Engineer: The target is a bacterial cysteine-rich CPCC domain-containing protein: MMKKGEYLCPCCMNYSLSTEREYEVCSICGWEDDPVQFDDPDFYGGANQMSLNDARKCFEKYTNINCKKIKA

The starting binder is an antibody Fv: VH: QVQLVQSGAEVKKPGSSVKVSCKASGGTFSKFVISWVRQAPGQGLEYLGWIDISFGKTKYNEKFKGRVTITADKSTSTAYMELSSLRSEDTAVYYCARLDWYFPREEDPEDYWGQGTMVTVSS VL: DVVMTQSPLSLPVTLGQPASISCRSSQSLVTSGGNTYLYWFQQRPGQSPRRLIYKGSNRDSGVPDRFSGSGSGTDFTLKISRVEAEDVGVYYCMQARQFPPTFGQGTKLEIK

Co-folded model of the target and the binder:
């Protein structure tokens, strides 16, 4: 039996994930938990449109990771 | 140990689609990340996209904007790349490959490439 | 996209002599996590590419020790200490720090 919310989302630091490093999408901030971006937070080559560090900054400012609308 | 064997050469008309297969033997196919790369005649290499087979997760180069679809069938250990709305510029050798930048924690850093599939698009 | 620029594009070399290929990226390929997302490939005539170097300087299994990769940031070098006849082919650098991975133009190594 899986326990929902057992793992922290690495972006928003809420207990919103049921797995780790398996591309689960955080229901709070929208971060997709890419295994490479989990281990290397400045990696841009993963499933998300930004690095984990960029997503953390975006969430800190706007409480989601839709910063691509604003960074233009 | 790992082998990737691709389907045979294809000749296509503009506007049609092509689906290239990539059959793996050896290793644990369900744990592979398979990349697709192409090479136009006499030209360099161009990346199309990847599939993480464990999770069915894909990512595509936006240059191809919806024309590329990458899938896998775990039961046959086969990955597929489909390119739609073909143009003469799509004439190239298409490669599947297992590349390691998606596995920083994996023990086996070796790459494996299919033999290539020539796709010719002629008007 | 990250632009990868190789030099030279054509490299005639005498057997037994060293060869050096330069690759420059338009953005840094090193992350704060300590990974260098720079790779070197060899493509012999009529063959699929084969990786020689991964993550900047690490030699793939079965790659002769006469091949070495070095560099950091945006400047990278592939060296062959003593060129052999089997080394004929085209060499590509590739970055994978930012999607999509992108390749240099290639360096054609030939024996003069």
């Amino acid at each position: 039996m899986m326990k929902k919310g057992e793992y922290l989302c690495p972006c928003c630091m809420n207990y919103s994930l049921s797995t780790e490093r398996e591309y689960e999408v955080c229901s709070i901030c929208g971060w997709e938990d890419d295994p490479v971006q989990f281990d290397d937070p400045d990696f841009y080559g993963g499933a998300n449109q930004m690095s984990l560090n960029d997503a953390r900054k975006c969430f800190e400012k706007y409480t989601n990771i839709n910063c691509k609308k604003i960074k233009a | 140990q790992v082998q990737l064997v691709q389907s045979g050469a294809e000749v296509k008309k503009p506007g049609s689609s092509v689906k290239v297969s990539c059959k793996a033997s050896g290793g644990t196919f369900s744990k592979f990340v398979i990349s697709w790369v192409r090479q136009a005649p006499g030209q360099g290499l161009e990346y199309l996209g990847w599939i993480d087979i464990s999770f069915g997760k894909t990512k595509y180069n936006e240059k191809f904007k919806g024309r590329v679809t990458i899938t896998a069938d775990k039961s046959t250990s086969t990955a597929y790349m489909e390119l739609s709305s073909l143009r003469s510029e799509d004439t190239a050798v298409y490669y599947c490959a297992r590349l390691d930048w998606y596995f920083p924690r994996e023990e086996d850093p070796e790459d494996y490439w299919g033999q290539g599939t020539m796709v010719t698009v002629s008007s | 996209d990250v632009v990868m620029t190789q030099s030279p594009l054509s490299l005639p070399v005498t057997l037994g002599q060293p060869a050096s290929i330069s690759c420059r990226s338009s953005q840094s390929l090193v992350t704060s996590g300590g990974n260098t997302y720079l790779y070197w490939f060899q493509q012999r005539p009529g063959q699929s590419p084969r990786r020689l170097i991964y993550k900047g300087s690490n030699r793939d299994s079965g790659v002769p020790d006469r091949f070495s990769g070095s560099g950091s940031g945006t400047d990278f070098t592939l060296k062959i200490s003593r060129v052999e006849a089997e080394d004929v082919g085209v060499y590509y650098c590739m970055q994978a720090r930012q999607f999509p991975p992108t390749f240099g133009q290639g360096t054609k190594l030939e024996i003069k």

Where does it sit?

Analyst: Every structure and binding outcome here comes from computation, not experiment. H: and L: mark the binder's heavy and light chains, each numbered sequentially, and unprefixed residues are the target's.

The site is acidic, with exposed aromatic rings. CDR-H2 meets Glu22 and the strand residues Tyr23 and Glu32, while CDR-H3 reaches the helical Val36 and Asp39. Along the following loop, CDR-L1 holds Asp40, Asp42 and Phe43, and CDR-L3 lies against Tyr44 and Gly45.

Engineer: In CDR-H3, H:Tyr102 touches Val36 and Gly46 and hydrogen-bonds to the Gly45 backbone, while H:Arg105 forms a salt bridge with Asp39. In CDR-L1, L:Thr31 hydrogen-bonds to Asp40 and touches Asp42. Is binding gained or reduced with H:Y102V/H:R105F/L:T31K?

Analyst: Reduced, by prediction. The mutant has no reliable placement, so its contacts are unknown. Lost polar interactions may explain this, but no single replacement can be blamed. The starting design remains the current lead.

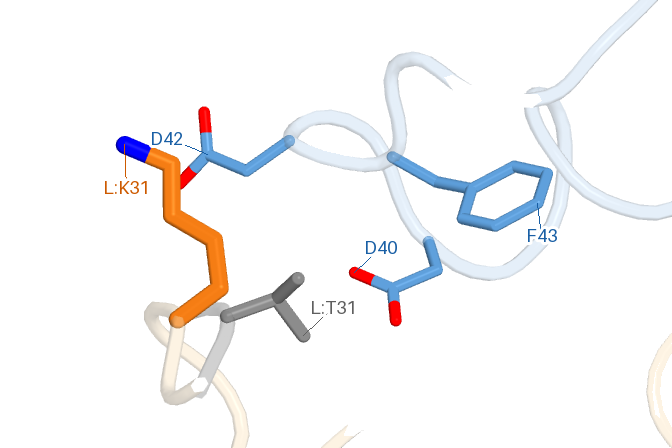
L:T31K is overlaid on the earlier pose, with the old side chain gray, the new one orange, and target Asp40, Asp42 and Phe43 blue. These views use one predicted model apiece and draw its polar contacts as dashes; only those that persist from model to model count as bonds in the text.

Engineer: Near L:Thr31 and its bond to Asp40, L:Gly33 just grazes the same aspartate. Does the L:T31Y/L:G33Q mutant hold on more tightly?

Analyst: Seemingly not; its predicted grip loosens, and its position is uncertain. Tyrosine, like lysine, may be too long to reproduce threonine's close hydrogen bond, though the glutamine could also contribute.

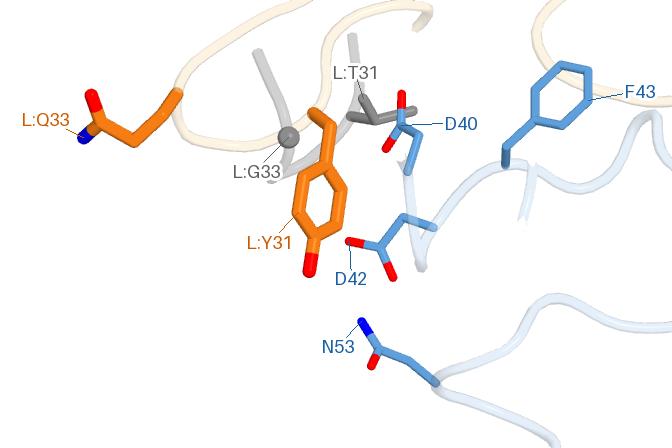
L:T31Y/L:G33Q is overlaid on the earlier pose beside target Asp40, Asp42, Phe43 and Asn53.

Engineer: H:Phe55 in CDR-H2 rests against Glu22 and Tyr23. L:Arg97 in CDR-L3 touches Tyr44, hydrogen-bonds to the Asp42 backbone, and pairs backbone to backbone with Tyr44 and Gly45. Would H:F55H/L:R97L make the binder better?

Analyst: Probably, yes, the prediction says. H:His55 keeps the packing and adds a hydrogen bond to Glu22. L:Leu97 gives up the Asp42 bond but retains the backbone pairing and meets Phe43, while H:Trp50 gains contact with Gly46. A polar ring plausibly suits the carboxylate, and leucine the hydrophobic ring. Both replacements enter the current lead.

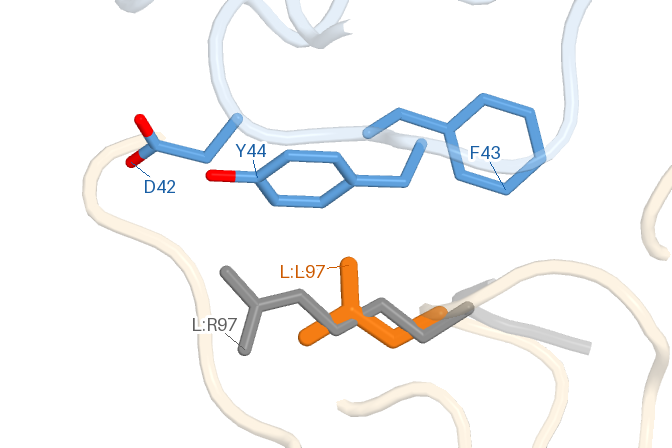
L:R97L is shown with target Asp42, Phe43 and Tyr44.

Engineer: H:Trp50 in CDR-H2 now touches Gly46 and hydrogen-bonds to the Gly45 backbone, and H:His55 bonds to Glu22. Would you classify binding after H:W50V/H:H55I as increased, decreased or unchanged?

Analyst: Decreased, as computed, with no dependable pose. Both replacements exchange a flat, hydrogen-bonding ring for a branched hydrocarbon, which probably sacrifices both fit and bonding.

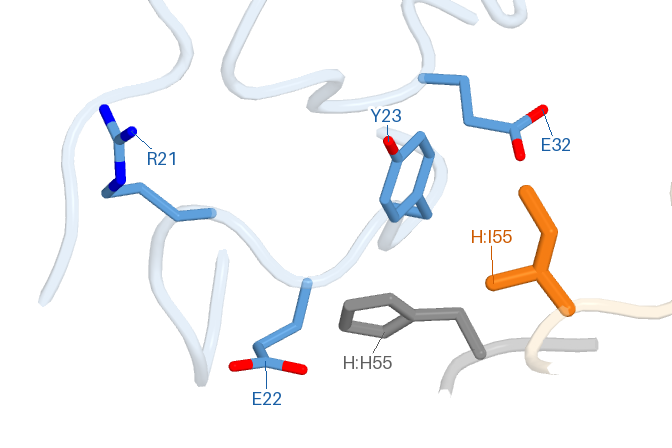
H:H55I is shown with target Arg21, Glu22, Tyr23 and Glu32.

Engineer: H:Asp52 in CDR-H2 hydrogen-bonds to Tyr23, H:Trp101 in CDR-H3 has no consistent contact, and L:Leu97 lies against Phe43. Where does H:D52V/H:W101M/L:L97I belong: stronger binder, weaker binder or no change?

Analyst: Predicted weaker binder. The complex is too uncertain to read contacts from. Valine cannot make aspartate's hydrogen bond, and isoleucine's branching might disturb the backbone pairing, but their effects cannot be separated from the methionine's.

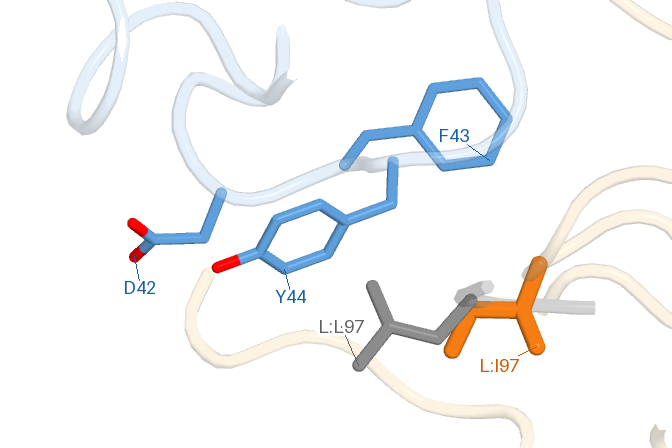
L:L97I is shown with target Asp42, Phe43 and Tyr44.

Engineer: In the current lead, H:Tyr102 rests on Phe43, and L:Ser32 in CDR-L1 hydrogen-bonds to Asp42 through backbone and side chain. Tighter or looser after H:Y102F/L:S32T?

Analyst: Looser, as modelled. L:Thr32 preserves the Asp42 bonds, whereas H:Phe102 only brushes Val36. That suggests the tyrosine hydroxyl helps seat the ring, although the paired replacements leave this unproven.

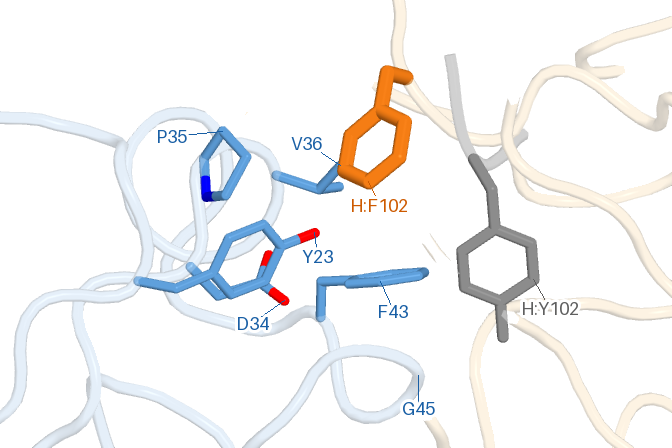
H:Y102F is shown with target Tyr23, Asp34, Pro35, Val36, Phe43 and Gly45.

Engineer: Neither H:Ser54 in CDR-H2 nor H:Arg105 holds a steady contact in the current lead. Is binding gained or reduced with H:S54R/H:R105Y?

Analyst: Gained, by prediction, and both are carried forward. H:Arg54 forms a salt bridge with Glu22, while H:Tyr105 skims Tyr23. H:Trp50 also reaches Ala47, and H:Trp101 settles against Phe43 and Gly45. A long, positive side chain reaching an acid that serine misses is a likely contributor.

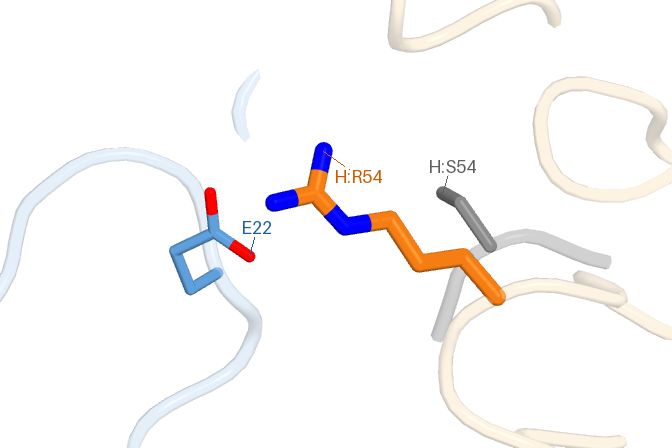
H:S54R is shown with target Glu22.

Engineer: So H:Trp101 now covers Phe43 and Gly45, while L:Gly33 still grazes Asp40. Does the H:W101N/L:G33N mutant hold on more tightly?

Analyst: Seemingly not; its modelled grip loosens. L:Asn33 hydrogen-bonds to the Asp39 backbone, but H:Asn101 loses touch with the target. Although contacts appear elsewhere, the bonds from H:Trp50 to Gly45, H:Lys59 to Tyr44 and H:Tyr102 to Tyr23 disappear. The large ring may support its neighbours as well as covering Phe43.

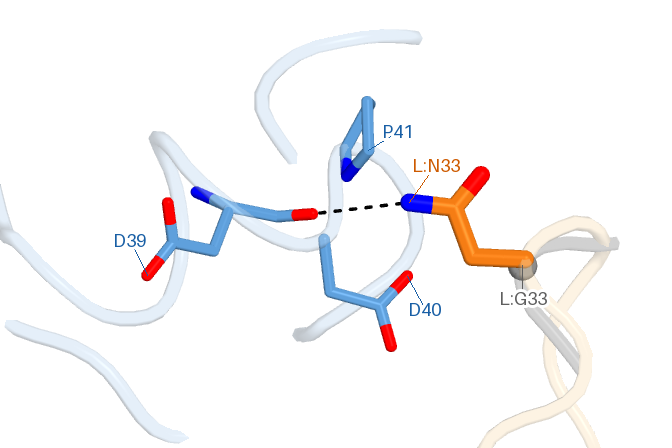
L:G33N is shown with target Asp39, Asp40 and Pro41.

Engineer: The current lead's H:Tyr102 hydrogen-bonds to Tyr23 and Asp34 and nestles among Val36, Phe43 and Gly46. L:Thr31 still bonds to Asp40. Would H:Y102I/L:T31Y make the binder better?

Analyst: Probably not; it looks far worse in the prediction, with no trustworthy placement. Isoleucine lacks the reach and hydroxyl that this pocket seems to need. L:T31Y also appears in an earlier unfavorable mutant, so it may share the blame.

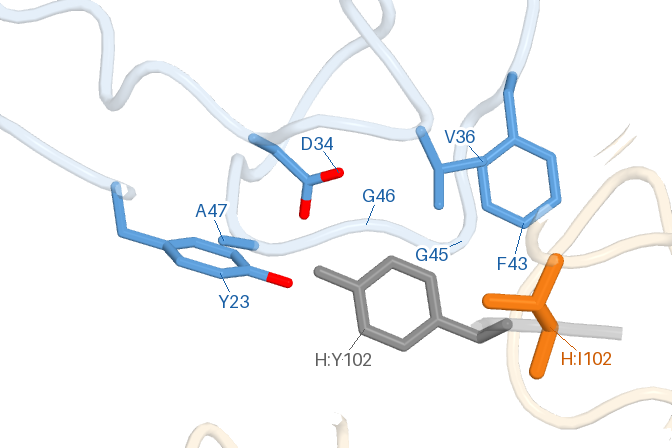
H:Y102I is shown with target Tyr23, Asp34, Val36, Phe43 and Gly45 through Ala47.

Engineer: H:Phe103 in CDR-H3 hardly reaches Val36, and L:Gly33 hardly reaches Asp40. Is binding increased, decreased or unchanged with H:F103Q/L:G33K?

Analyst: Increased, as computed, making this the current lead. H:Gln103 stays marginal, but L:Lys33 lies along Asp40 and Pro41, and H:Lys57 gains packing against Glu32. Lysine plausibly adds contact surface and positive charge beside an acidic loop, though no salt bridge from it appears.

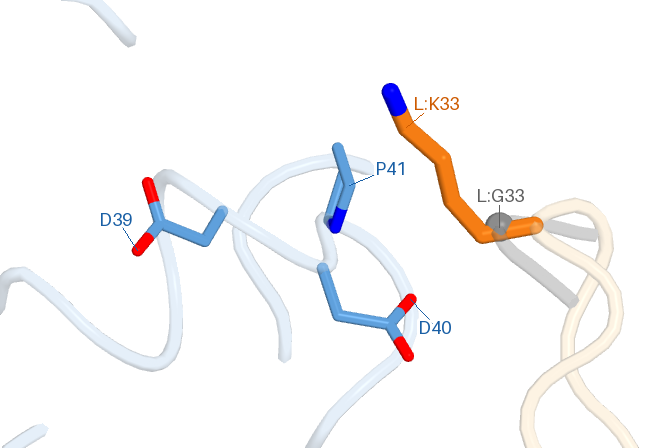
L:G33K is shown with target Asp39, Asp40 and Pro41.

Engineer: H:Trp50 bonds to the Gly45 backbone and covers Gly46 and Ala47, while H:Arg54 pairs with Glu22. Is H:W50T/H:R54H a stronger binder, a weaker binder or no change?

Analyst: A much weaker binder is predicted, without a settled pose. Threonine, like valine, is probably too small to cover that stretch of backbone. Histidine is shorter than arginine and mostly neutral, so the salt bridge likely suffers too.

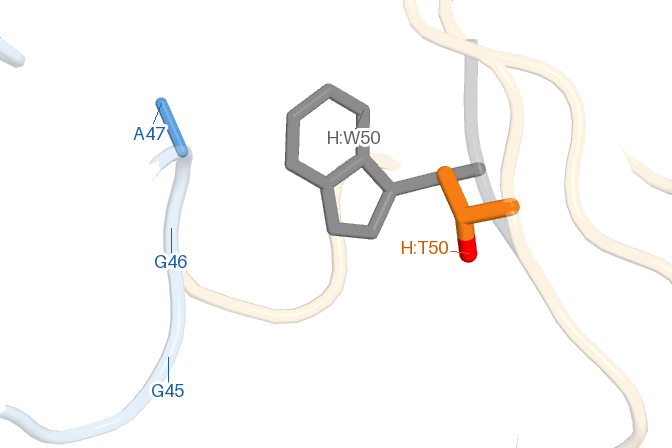
H:W50T is shown with target Gly45, Gly46 and Ala47.

Engineer: H:Tyr105 only skims Tyr23. H:Phe32 in CDR-H1 and L:Leu38 in CDR-L1 make no lasting target contact. Tighter or looser after H:F32W/H:Y105F/L:L38F?

Analyst: Tighter, as modelled, and all three join the current lead. H:Phe105 fits against Glu22, Tyr23 and Pro35, although H:Asp52 loses its bond to Tyr23 and H:Lys57 its packing against Glu32. Shedding the hydroxyl may let the ring sit closer. H:Trp32 and L:Phe38 stay off the target but could help by shaping the loops.

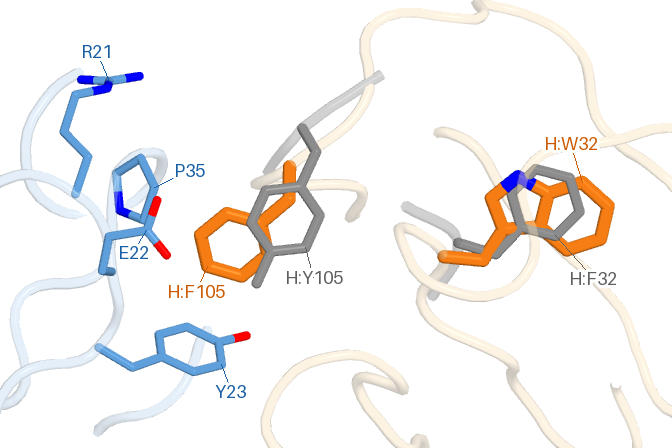
H:Y105F/H:F32W is shown with target Arg21, Glu22, Tyr23 and Pro35.

Engineer: H:Lys59 in CDR-H2 hydrogen-bonds to the backbones of Tyr44, Gly46 and Asn48, and H:Tyr102 remains in its pocket, bonded to Tyr23 and Asp34. Is binding gained or reduced with H:K59E/H:Y102W?

Analyst: Sharply reduced, by prediction. H:Glu59 merely brushes Gly46, Ala47 and Gln49. H:Trp102 still touches Val36 and Phe43 but makes neither hydrogen bond, and H:Trp50 loses its bond to Gly45. Glutamate probably fails because it cannot donate hydrogen bonds to backbone carbonyls, while tryptophan's bulk seems no substitute for a well-placed hydroxyl.

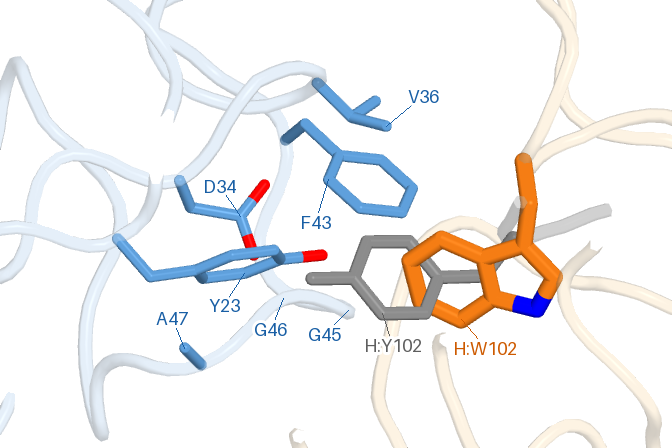
H:Y102W is shown with target Tyr23, Asp34, Val36, Phe43 and Gly45 through Ala47.

Engineer: H:Phe105 lies on Glu22, Tyr23 and Pro35, while L:Leu97 touches Phe43 and pairs with the Tyr44 backbone. Does the H:F105Y/L:L97F mutant hold on more tightly?

Analyst: Seemingly not; its predicted grip loosens. H:Tyr105 keeps Tyr23 and Pro35 but trades Glu22 for Arg21, bonding to its backbone. L:Phe97 retains the backbone pairing but leans on Tyr44 instead of Phe43. The new hydrogen bond apparently does not repay the altered packing.

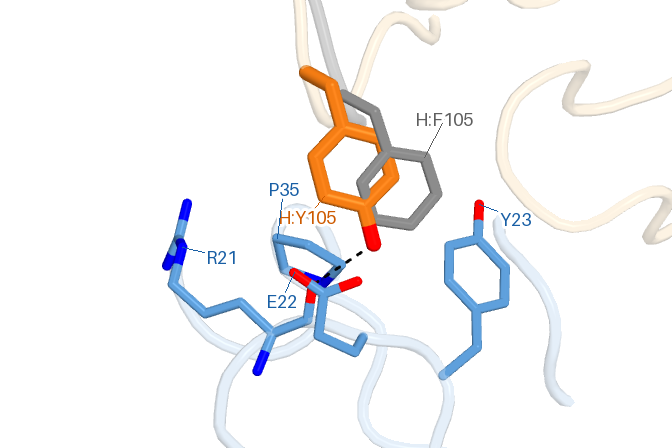
H:F105Y is shown with target Arg21, Glu22, Tyr23 and Pro35.

Engineer: H:Tyr102 bridges Tyr23 and Asp34, whereas L:Gln27 in CDR-L1 has no regular partner on the target. Would H:Y102Q/L:Q27I make the binder better?

Analyst: Probably not; it looks far worse as modelled. Neither H:Gln102 nor L:Ile27 engages the target. Despite some gains elsewhere, H:Trp101 leaves Gly45, and H:Phe105 leaves Glu22 and Tyr23. This suggests the tyrosine also organizes the surrounding CDR-H3 contacts, though an indirect effect of L:Q27I remains possible.

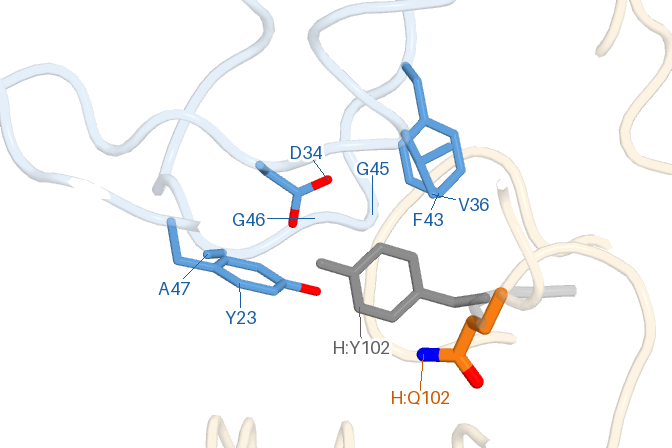
H:Y102Q is shown with target Tyr23, Asp34, Val36, Phe43 and Gly45 through Ala47.

Engineer: Which design is best overall?

Analyst: The current lead, carrying H:F32W/H:S54R/H:F55H/H:F103Q/H:R105F/L:G33K/L:L38F/L:R97L. It is predicted to bind far better than the start, with a confidently modelled interface: VH: QVQLVQSGAEVKKPGSSVKVSCKASGGTFSKWVISWVRQAPGQGLEYLGWIDIRHGKTKYNEKFKGRVTITADKSTSTAYMELSSLRSEDTAVYYCARLDWYQPFEEDPEDYWGQGTMVTVSS VL: DVVMTQSPLSLPVTLGQPASISCRSSQSLVTSKGNTYFYWFQQRPGQSPRRLIYKGSNRDSGVPDRFSGSGSGTDFTLKISRVEAEDVGVYYCMQALQFPPTFGQGTKLEIK

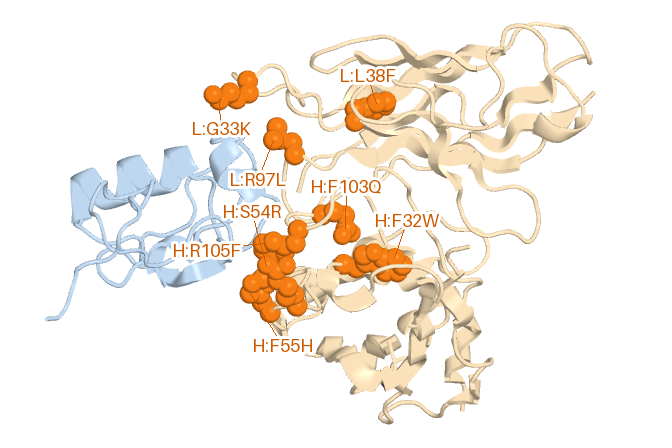
The final complex shows the target in pale blue and the binder in pale orange, with side chains that differ from the start as orange spheres.

Engineer: What does this target want from a binder?

Analyst: The replacements come in groups, so each preference is an inference. At the centre, the predictions favor aromatic rings: H:Tyr102 bonding to Tyr23 and Asp34, H:Trp50 along Gly45 through Ala47, H:Trp101 on Phe43, and H:Phe105 on Tyr23 and Pro35. L:Leu97 adds hydrophobic cover for Phe43.

Around that core, they favor hydrogen-bond donors and positive charge: H:Arg54 and H:His55 at Glu22, H:Lys57 at Glu32, H:Lys59 on the loop backbone, and L:Lys33 beside Asp40. The small hydroxyl side chains of L:Thr31 and L:Ser32, with L:Asn35 and L:Tyr37, hold Asp40 and Asp42.

They disfavor replacing H:Tyr102, even with another aromatic, shrinking H:Trp50 or H:Trp101, reversing the charge of H:Lys59, and putting a long side chain in place of L:Thr31.